Student: The target is a CENP-V/GFA domain-containing protein from Alphaproteobacteria: MNRKKRGGEVATYSGSCHCGAVNFEVNAELTKGVVCDCTICKRKGAVMVLIDKEQLTITSGTEQLSSYQFNTNIANHFFCRTCGIYTHHKRRRDDGFGVNTGCLDNFSVTDFDEVIKFKGSELSVVED

The starting minibinder has 74 residues: QPFNASLNPRIQRVRRRLIRRVRRRRRRNGNPNAEELEDDEDALIRGILEMMQEGEEGEFTDEEQGVIALYLFN

Computed backbone of the complex, before any changes:
């Protein structure tokens, strides 16, 4: 029986938007991705990784980010103001991040052990 | 915090169930840290993320998944 992975290791991944105006690093063990079908997540269409506040560093281009909030203003969603690429969001309650793994260098979603499908669309049922 | 103004009562009920679930898991795992979860959003979110990392996300009900999305993605 072959074990394909025995727990990933913490590594540093570089990443950017498409045009290169925004650059960042993620220091994390990237073994599980998340796709969510809530209204914002459905539209951005990204496989995300959820990390702690210490695990993301914007290395350049902070001033090139635009932000978006909606409804409760619970999270800040960031995208490059030049190329429009969604890079990450900041959770306001714990200050952690979600990162668009499509922005990471030398990483493919096929590198994840698992991609969790999360029923975020159920939020509209609870709000009613 | 000013942003924590009254939320939907149904969301608050589901939030309380999530807190109980995370607390029960910590007791089941023998966690010696007896921190008060209902007053610490950071600890609740951390507990949810730990459950997802360990493959326990199937324990969340549909309503709970909706509220979790509010915390993690909204």
């Amino acid at each position: 029986m072959n074990r394909k992975k025995r727990g990933g290791e913490v590594a540093t991944y570089s990443g950017s938007c498409h045009c290169g105006a925004v650059n960042f690093e993620v220091n994390a063990e990237l073994t599980k991705g998340v796709v969510c079908d809530c209204t914002i997540c459905k539209r951005k269409g990204a496989v995300m990784v959820l990390i702690d506040k210490e695990q993301l560093t914007i290395t350049s281009g902070t001033e090139q980010l635009s932000s978006y909030q909606f409804n409760t203003n619970i999270a800040n969603h960031f995208f490059c103001r030049t190329c429009g690429i969604y890079t990450h969001h900041k959770r306001r309650r714990d200050d952690g991040f979600g990162v668009n793994t499509g922005c990471l260098d030398n990483f493919s979603v096929t590198d994840f052990d698992e991609v969790i499908k999360f029923k975020g669309s159920e939020l509209s049922v609870v709000e009613d | 915090q000013p942003f924590n103004a009254s939320l939907n009562p149904r969301i608050q009920r589901v939030r309380r169930r999530l807190i109980r679930r995370v607390r029960r898991r910590r007791r089941r795992n023998g966690n010696p840290n007896a921190e008060e979860l209902e007053d610490d959003e950071d600890a609740l979110i951390r507990g949810i993320l730990e459950m997802m990392q360990e493959g326990e996300e199937g324990e969340f009900t549909d309503e709970e998944q909706g509220v979790i999305a509010l915390y993690l993605f909204n």

Where do they meet?

Tutor: Binder helices 3 and 4 cover a hydrophobic surface including target Val34, Leu50 and Phe118, bordered by charged Arg93, Asp94 and Lys119. All structures and binding outcomes here are predicted, not measured. Each candidate mutates the template, our best design so far.

Student: Binder Ile45, in helix 3, touches target Arg93 and Asp94. Binder Phe73, in helix 4, nestles among target Val34, Cys36, Cys41, Leu50 and His89. Which binds more tightly, the Ile45Val/Phe73His candidate or the template?

Tutor: The template, by prediction. Valine loses target Arg93, and histidine packs against only the cysteines. Both sites probably prefer more hydrophobic bulk.

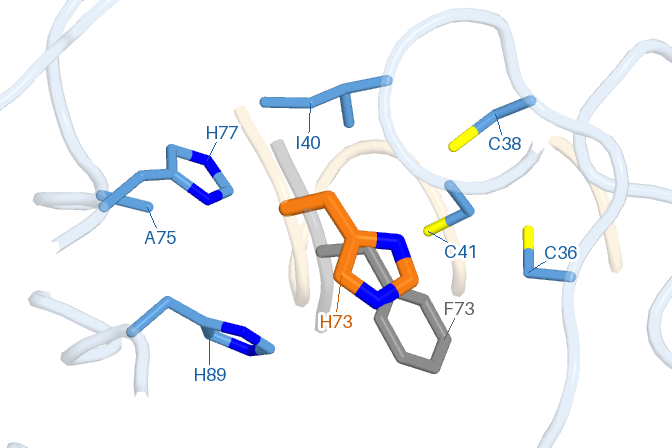
Phe73His near target Cys36 and Cys41, with the old side chain gray, the new orange and target residues blue. Here and below, any dashes link polar atoms that lie close in one sampled model; the discussion ignores those that don't recur across predictions.

Student: In helix 3, Met52 touches target Ile116 and Phe118; in helix 4, Asp62 forms a salt bridge with target Lys119. Is Met52Leu with Asp62Tyr an improvement?

Tutor: No, a predicted step backward. Leucine keeps the packing but loses a backbone hydrogen bond to target Lys32, and tyrosine forfeits the bridge. Either loss might matter.

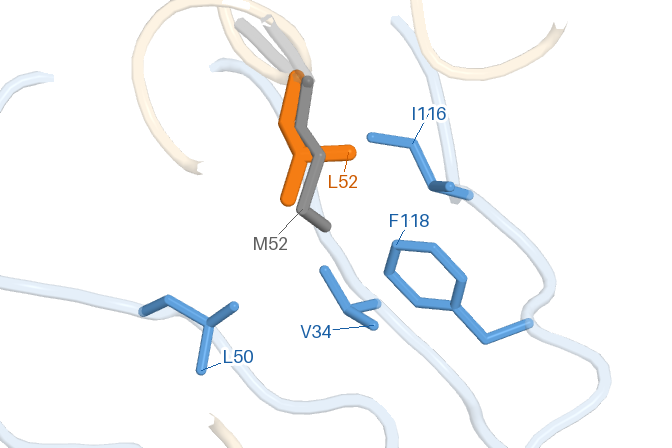
Met52Leu near target Ile116 and Phe118.

Student: Binder Phe3, in the opening loop, touches target Ile74, and Phe73 fills its hydrophobic pocket. Weaker or stronger with Phe3His and Phe73Val?

Tutor: Weaker, as modelled. Histidine finds no stable partner, and valine reaches only target Cys36 and Cys41, probably underfilling the pocket.

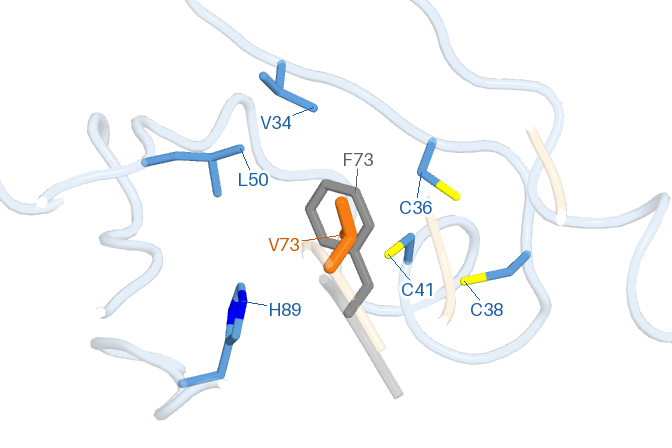
Phe73Val near target Val34, Cys36 and Cys41.

Student: In helix 3, Asp42 lies against target Asp94, and Glu54 grazes target Lys32. What do Asp42Ala and Glu54Asp do?

Tutor: Predicted binding strengthens, and this becomes the template. Alanine touches target Arg93 and Asp94, while position 54 remains peripheral. Relief of charge repulsion is plausible, though neither mutation is tested alone. The binder's opening loop also gains contacts.

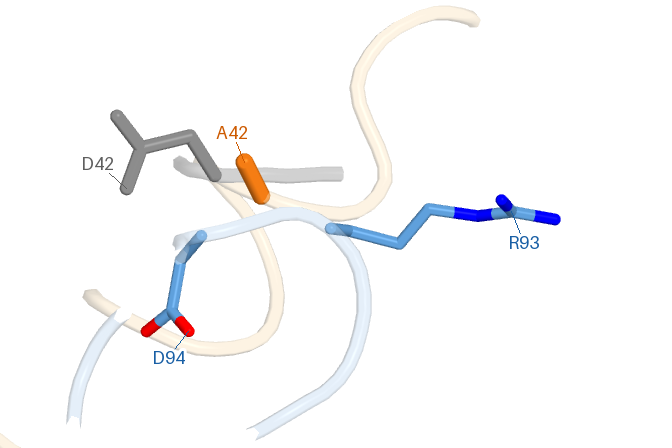
Asp42Ala near target Arg93 and Asp94.

Student: At the binder's end, Leu72 touches target Leu50, and Asn74 rests on target Phe70 amid hydrogen bonds. Suppose Leu72Met and Asn74Ser are introduced?

Tutor: Binding is expected to weaken. Methionine adds target Arg91; serine adds a hydrogen bond to target Thr72 but leaves Phe70. Lost packing may outweigh the gains.

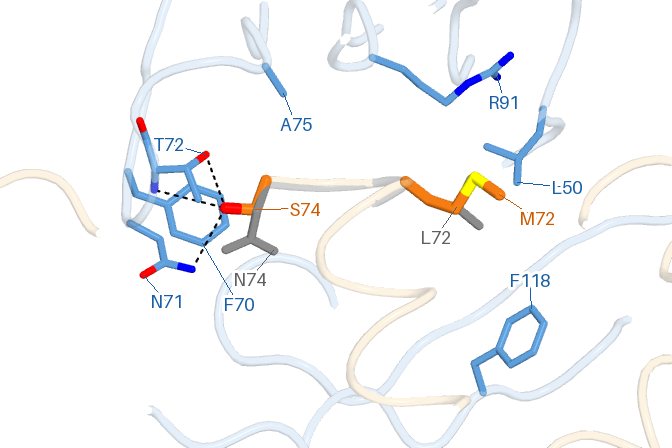
Leu72Met and Asn74Ser near target Leu50, Phe70 and Arg91.

Student: Binder Pro2 touches target Thr72 and Asn73, and Asp62 pairs with target Lys119. Which binds more tightly, Pro2Gln with Asp62Glu or the template?

Tutor: The prediction favors the template. Glutamate preserves the salt bridge, but glutamine makes no lasting contact, so a looser opening loop may contribute.

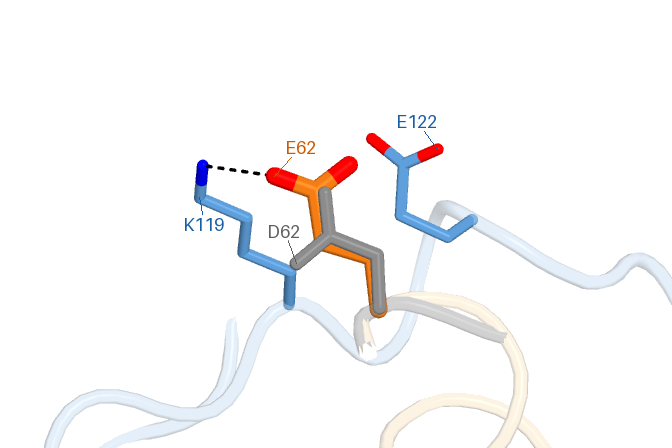
Asp62Glu near target Lys119 and Glu122.

Student: Binder Leu49, in helix 3, and Leu72 both touch target Leu50. Do Leu49Phe and Leu72Phe improve things?

Tutor: No, predicted binding is far worse. Both rings still reach target Leu50, but binder Gln53 loses its hydrogen bond to target Thr31. The rings may fit poorly, though the contacts hardly explain so large a drop.

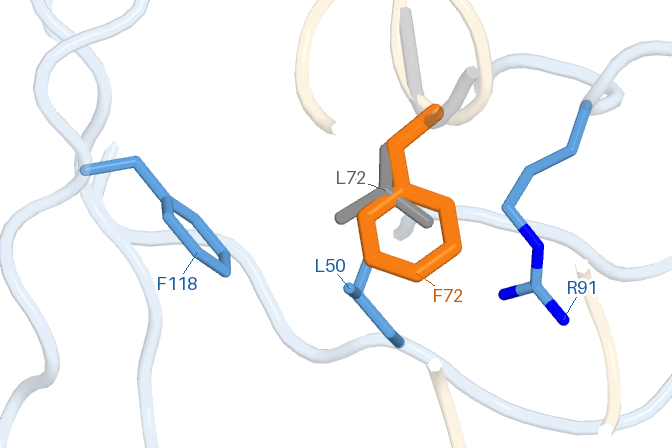
Leu72Phe near target Leu50, Arg91 and Phe118.

Student: Leu49 meets target Leu50, while Val67 in helix 4 has no regular partner. Weaker or stronger with Leu49Val and Val67Phe?

Tutor: Far weaker, by prediction. This candidate cannot be placed reliably on the target, so its contacts offer no explanation.

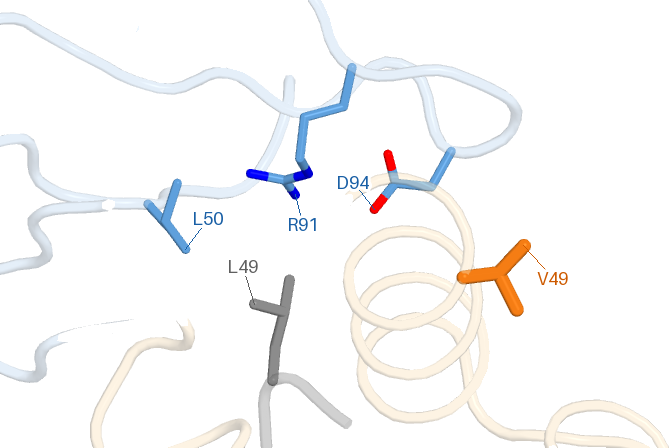
Leu49Val laid onto the template's pose, near target Leu50, Arg91 and Asp94.

Student: Binder Phe3 now touches target Asn71, Thr72, Val126 and Glu127. Gln65, in helix 4, hydrogen-bonds to the backbone of target Lys119. What follows from Phe3His and Gln65Leu?

Tutor: Computed binding weakens. Histidine only brushes target Asn71, and leucine's side chain packs against target Phe118 and Lys119 but cannot hydrogen-bond. Both changes could contribute.

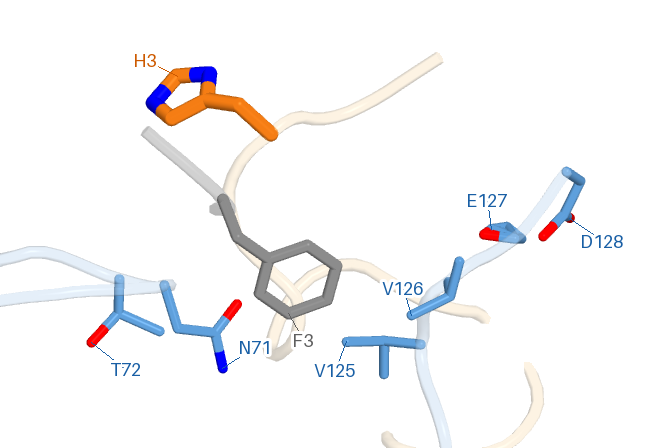
Phe3His near target Asn71, Thr72 and Val126.

Student: Phe3 has those same partners, and Glu63 in helix 4 has no steady one. Suppose the mutations are Phe3Tyr and Glu63Asp?

Tutor: Expect weaker binding. Aspartate skims target Leu123, and tyrosine retains only target Asn71. Its hydroxyl may suit this spot poorly.

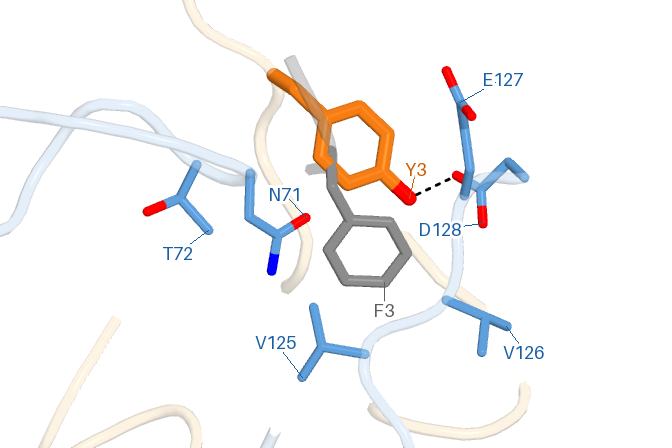
Phe3Tyr near target Asn71, Val126 and Glu127.

Student: Binder loop residue Asn4 has no stable contact, while Glu41 in helix 3 forms salt bridges with target Arg92 and Arg93. Which binds more tightly, Asn4Ser with Glu41Asp or the template?

Tutor: The candidate is predicted to, and becomes the template. Serine stays unengaged, and aspartate bridges only target Arg93. Binder Leu70 gains target Ile74, and binder Phe73 regains target Val34 and Leu50. Better seating of helix 4 may explain it, but neither mutation can take sole credit.

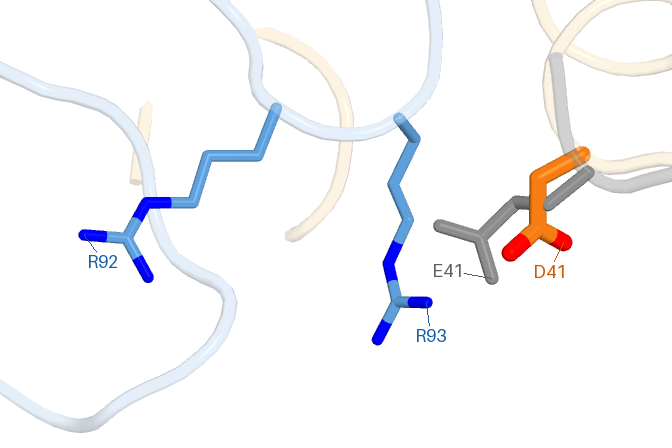
Glu41Asp near target Arg92 and Arg93.

Student: Binder Ile45 touches target Arg93 and Asp94; binder Asn74 touches target Phe70 and shares a backbone hydrogen bond with Ala75. Is Ile45Thr with Asn74Gln an improvement?

Tutor: No, a predicted setback. Threonine loses target Arg93, as valine did, suggesting that reach matters. Glutamine trades the Ala75 bond for contacts with target Cys38 and Arg92.

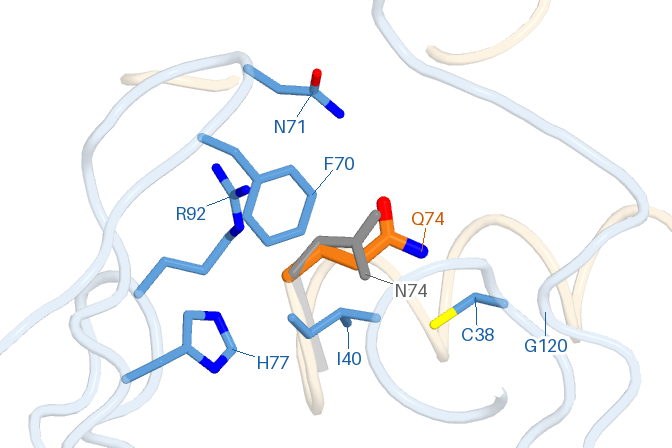
Asn74Gln near target Cys38, Phe70 and Arg92.

Student: In this template, Phe3 touches target Thr72, and Met52 lies against target Ile116. Weaker or stronger with Phe3Tyr and Met52Val?

Tutor: Weaker, as computed. Tyrosine has no settled contact, and valine swaps target Ile116 for Phe118. Binder Ala69 and Leu70 also lose packing, hinting that helix 4 shifts.

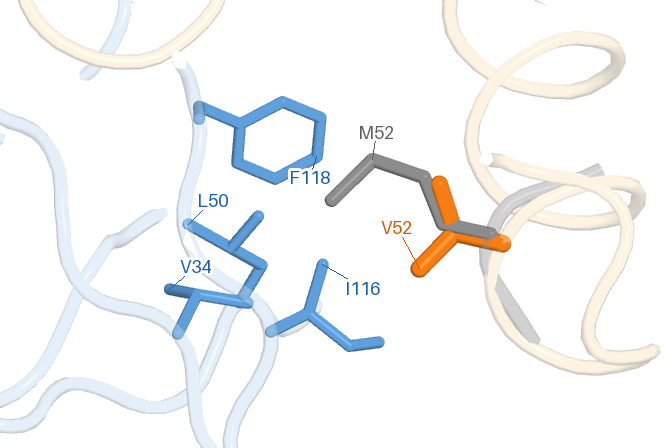
Met52Val near target Ile116 and Phe118.

Student: Binder loop residue Leu7 lacks a steady partner, and Met52 meets target Ile116. What effect do Leu7Gln and Met52Val have?

Tutor: Predicted binding weakens. Glutamine stays unengaged, while the same swap and packing losses recur. That points toward the shared valine, perhaps less adaptable than unbranched methionine.

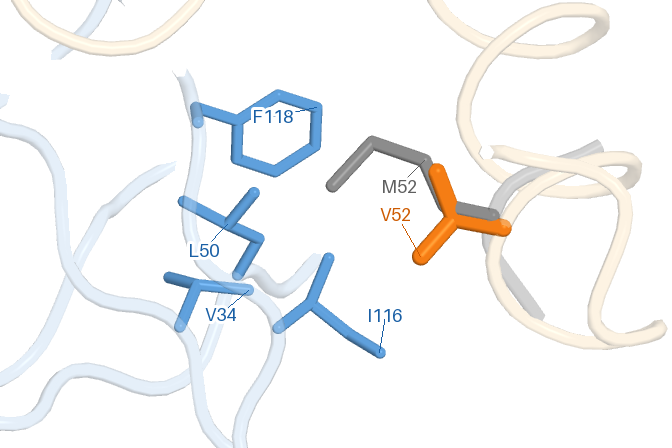
Met52Val amid target Val34, Leu50, Ile116 and Phe118.

Student: Leu49 touches target Leu50, and binder Leu70 touches target Ile74 and Leu123. Suppose Leu49Trp and Leu70Gly are introduced?

Tutor: Binding is expected to weaken greatly. Tryptophan adds target Val34, but glycine loses both of leucine's partners. Crowding at 49, a gap at 70 or glycine's poor helix propensity could be responsible.

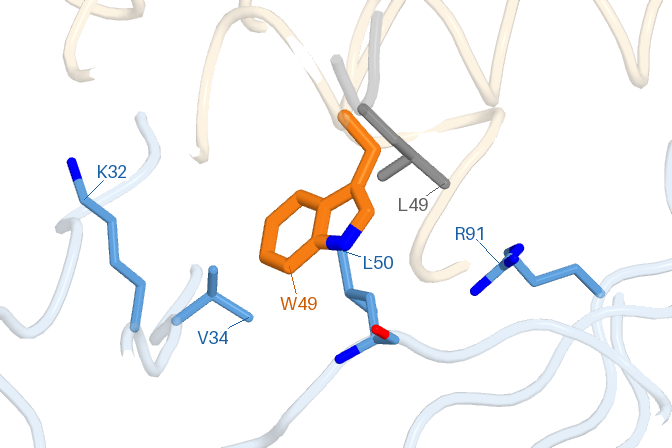
Leu49Trp near target Val34 and Leu50.

Student: Binder loop residue Glu57 touches target Ile116 near Glu114, and binder Asp62 bridges target Lys119 near Glu122. Which binds more tightly, Glu57Pro with Asp62Asn or the template?

Tutor: The template, as modelled. Proline loses contact, and asparagine keeps only target Glu122. Easing repulsion apparently fails to repay the lost packing and salt bridge.

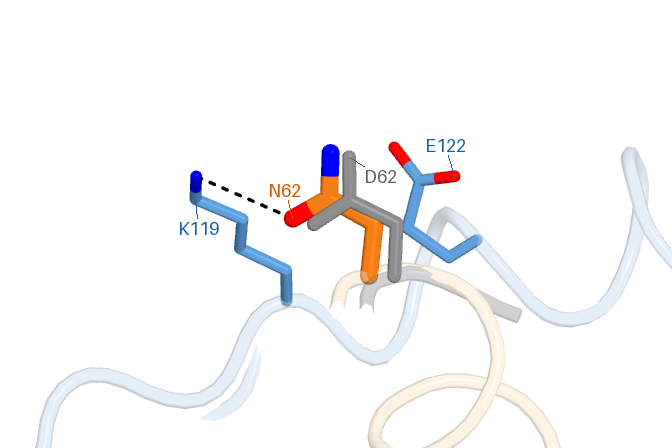
Asp62Asn near target Lys119 and Glu122.

Student: Which design is best overall?

Tutor: The one carrying Asn4Ser, Glu41Asp, Asp42Ala and Glu54Asp, with a confidently modelled interface and far better predicted binding than the start: QPFSASLNPRIQRVRRRLIRRVRRRRRRNGNPNAEELEDDDAALIRGILEMMQDGEEGEFTDEEQGVIALYLFN

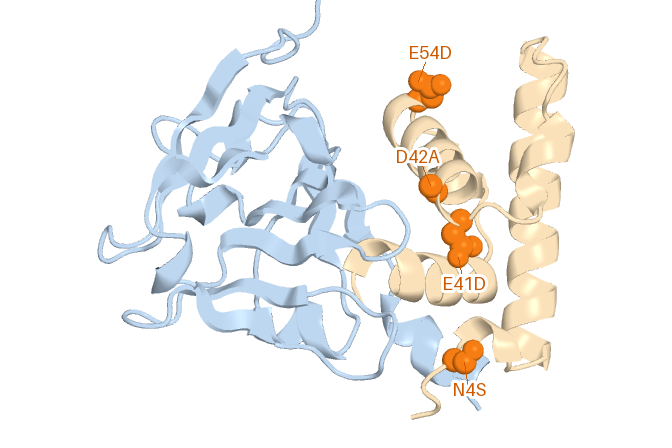
The final complex, with the target pale blue, the binder pale orange and mutated side chains as orange spheres.

Student: What does this target want from a binder?

Tutor: Paired mutations make single-position lessons tentative, but the predictions favor a hydrophobic binder face: phenylalanine at 73, isoleucine at 45, flexible methionine at 52, and leucines at 49, 70 and 72. Every large drop involves replacing Leu49, whether with something larger or smaller.

Around that face, they favor aspartates at 41 and 62 opposite target Arg93 and Lys119, a small neutral residue at 42 beside target Asp94, and keeping binder Phe3 and the hydrogen-bonding Gln65 and Asn74. They discourage shrinking the hydrophobic anchors, putting aromatic rings at 49, and removing acidic residues that also make useful contacts.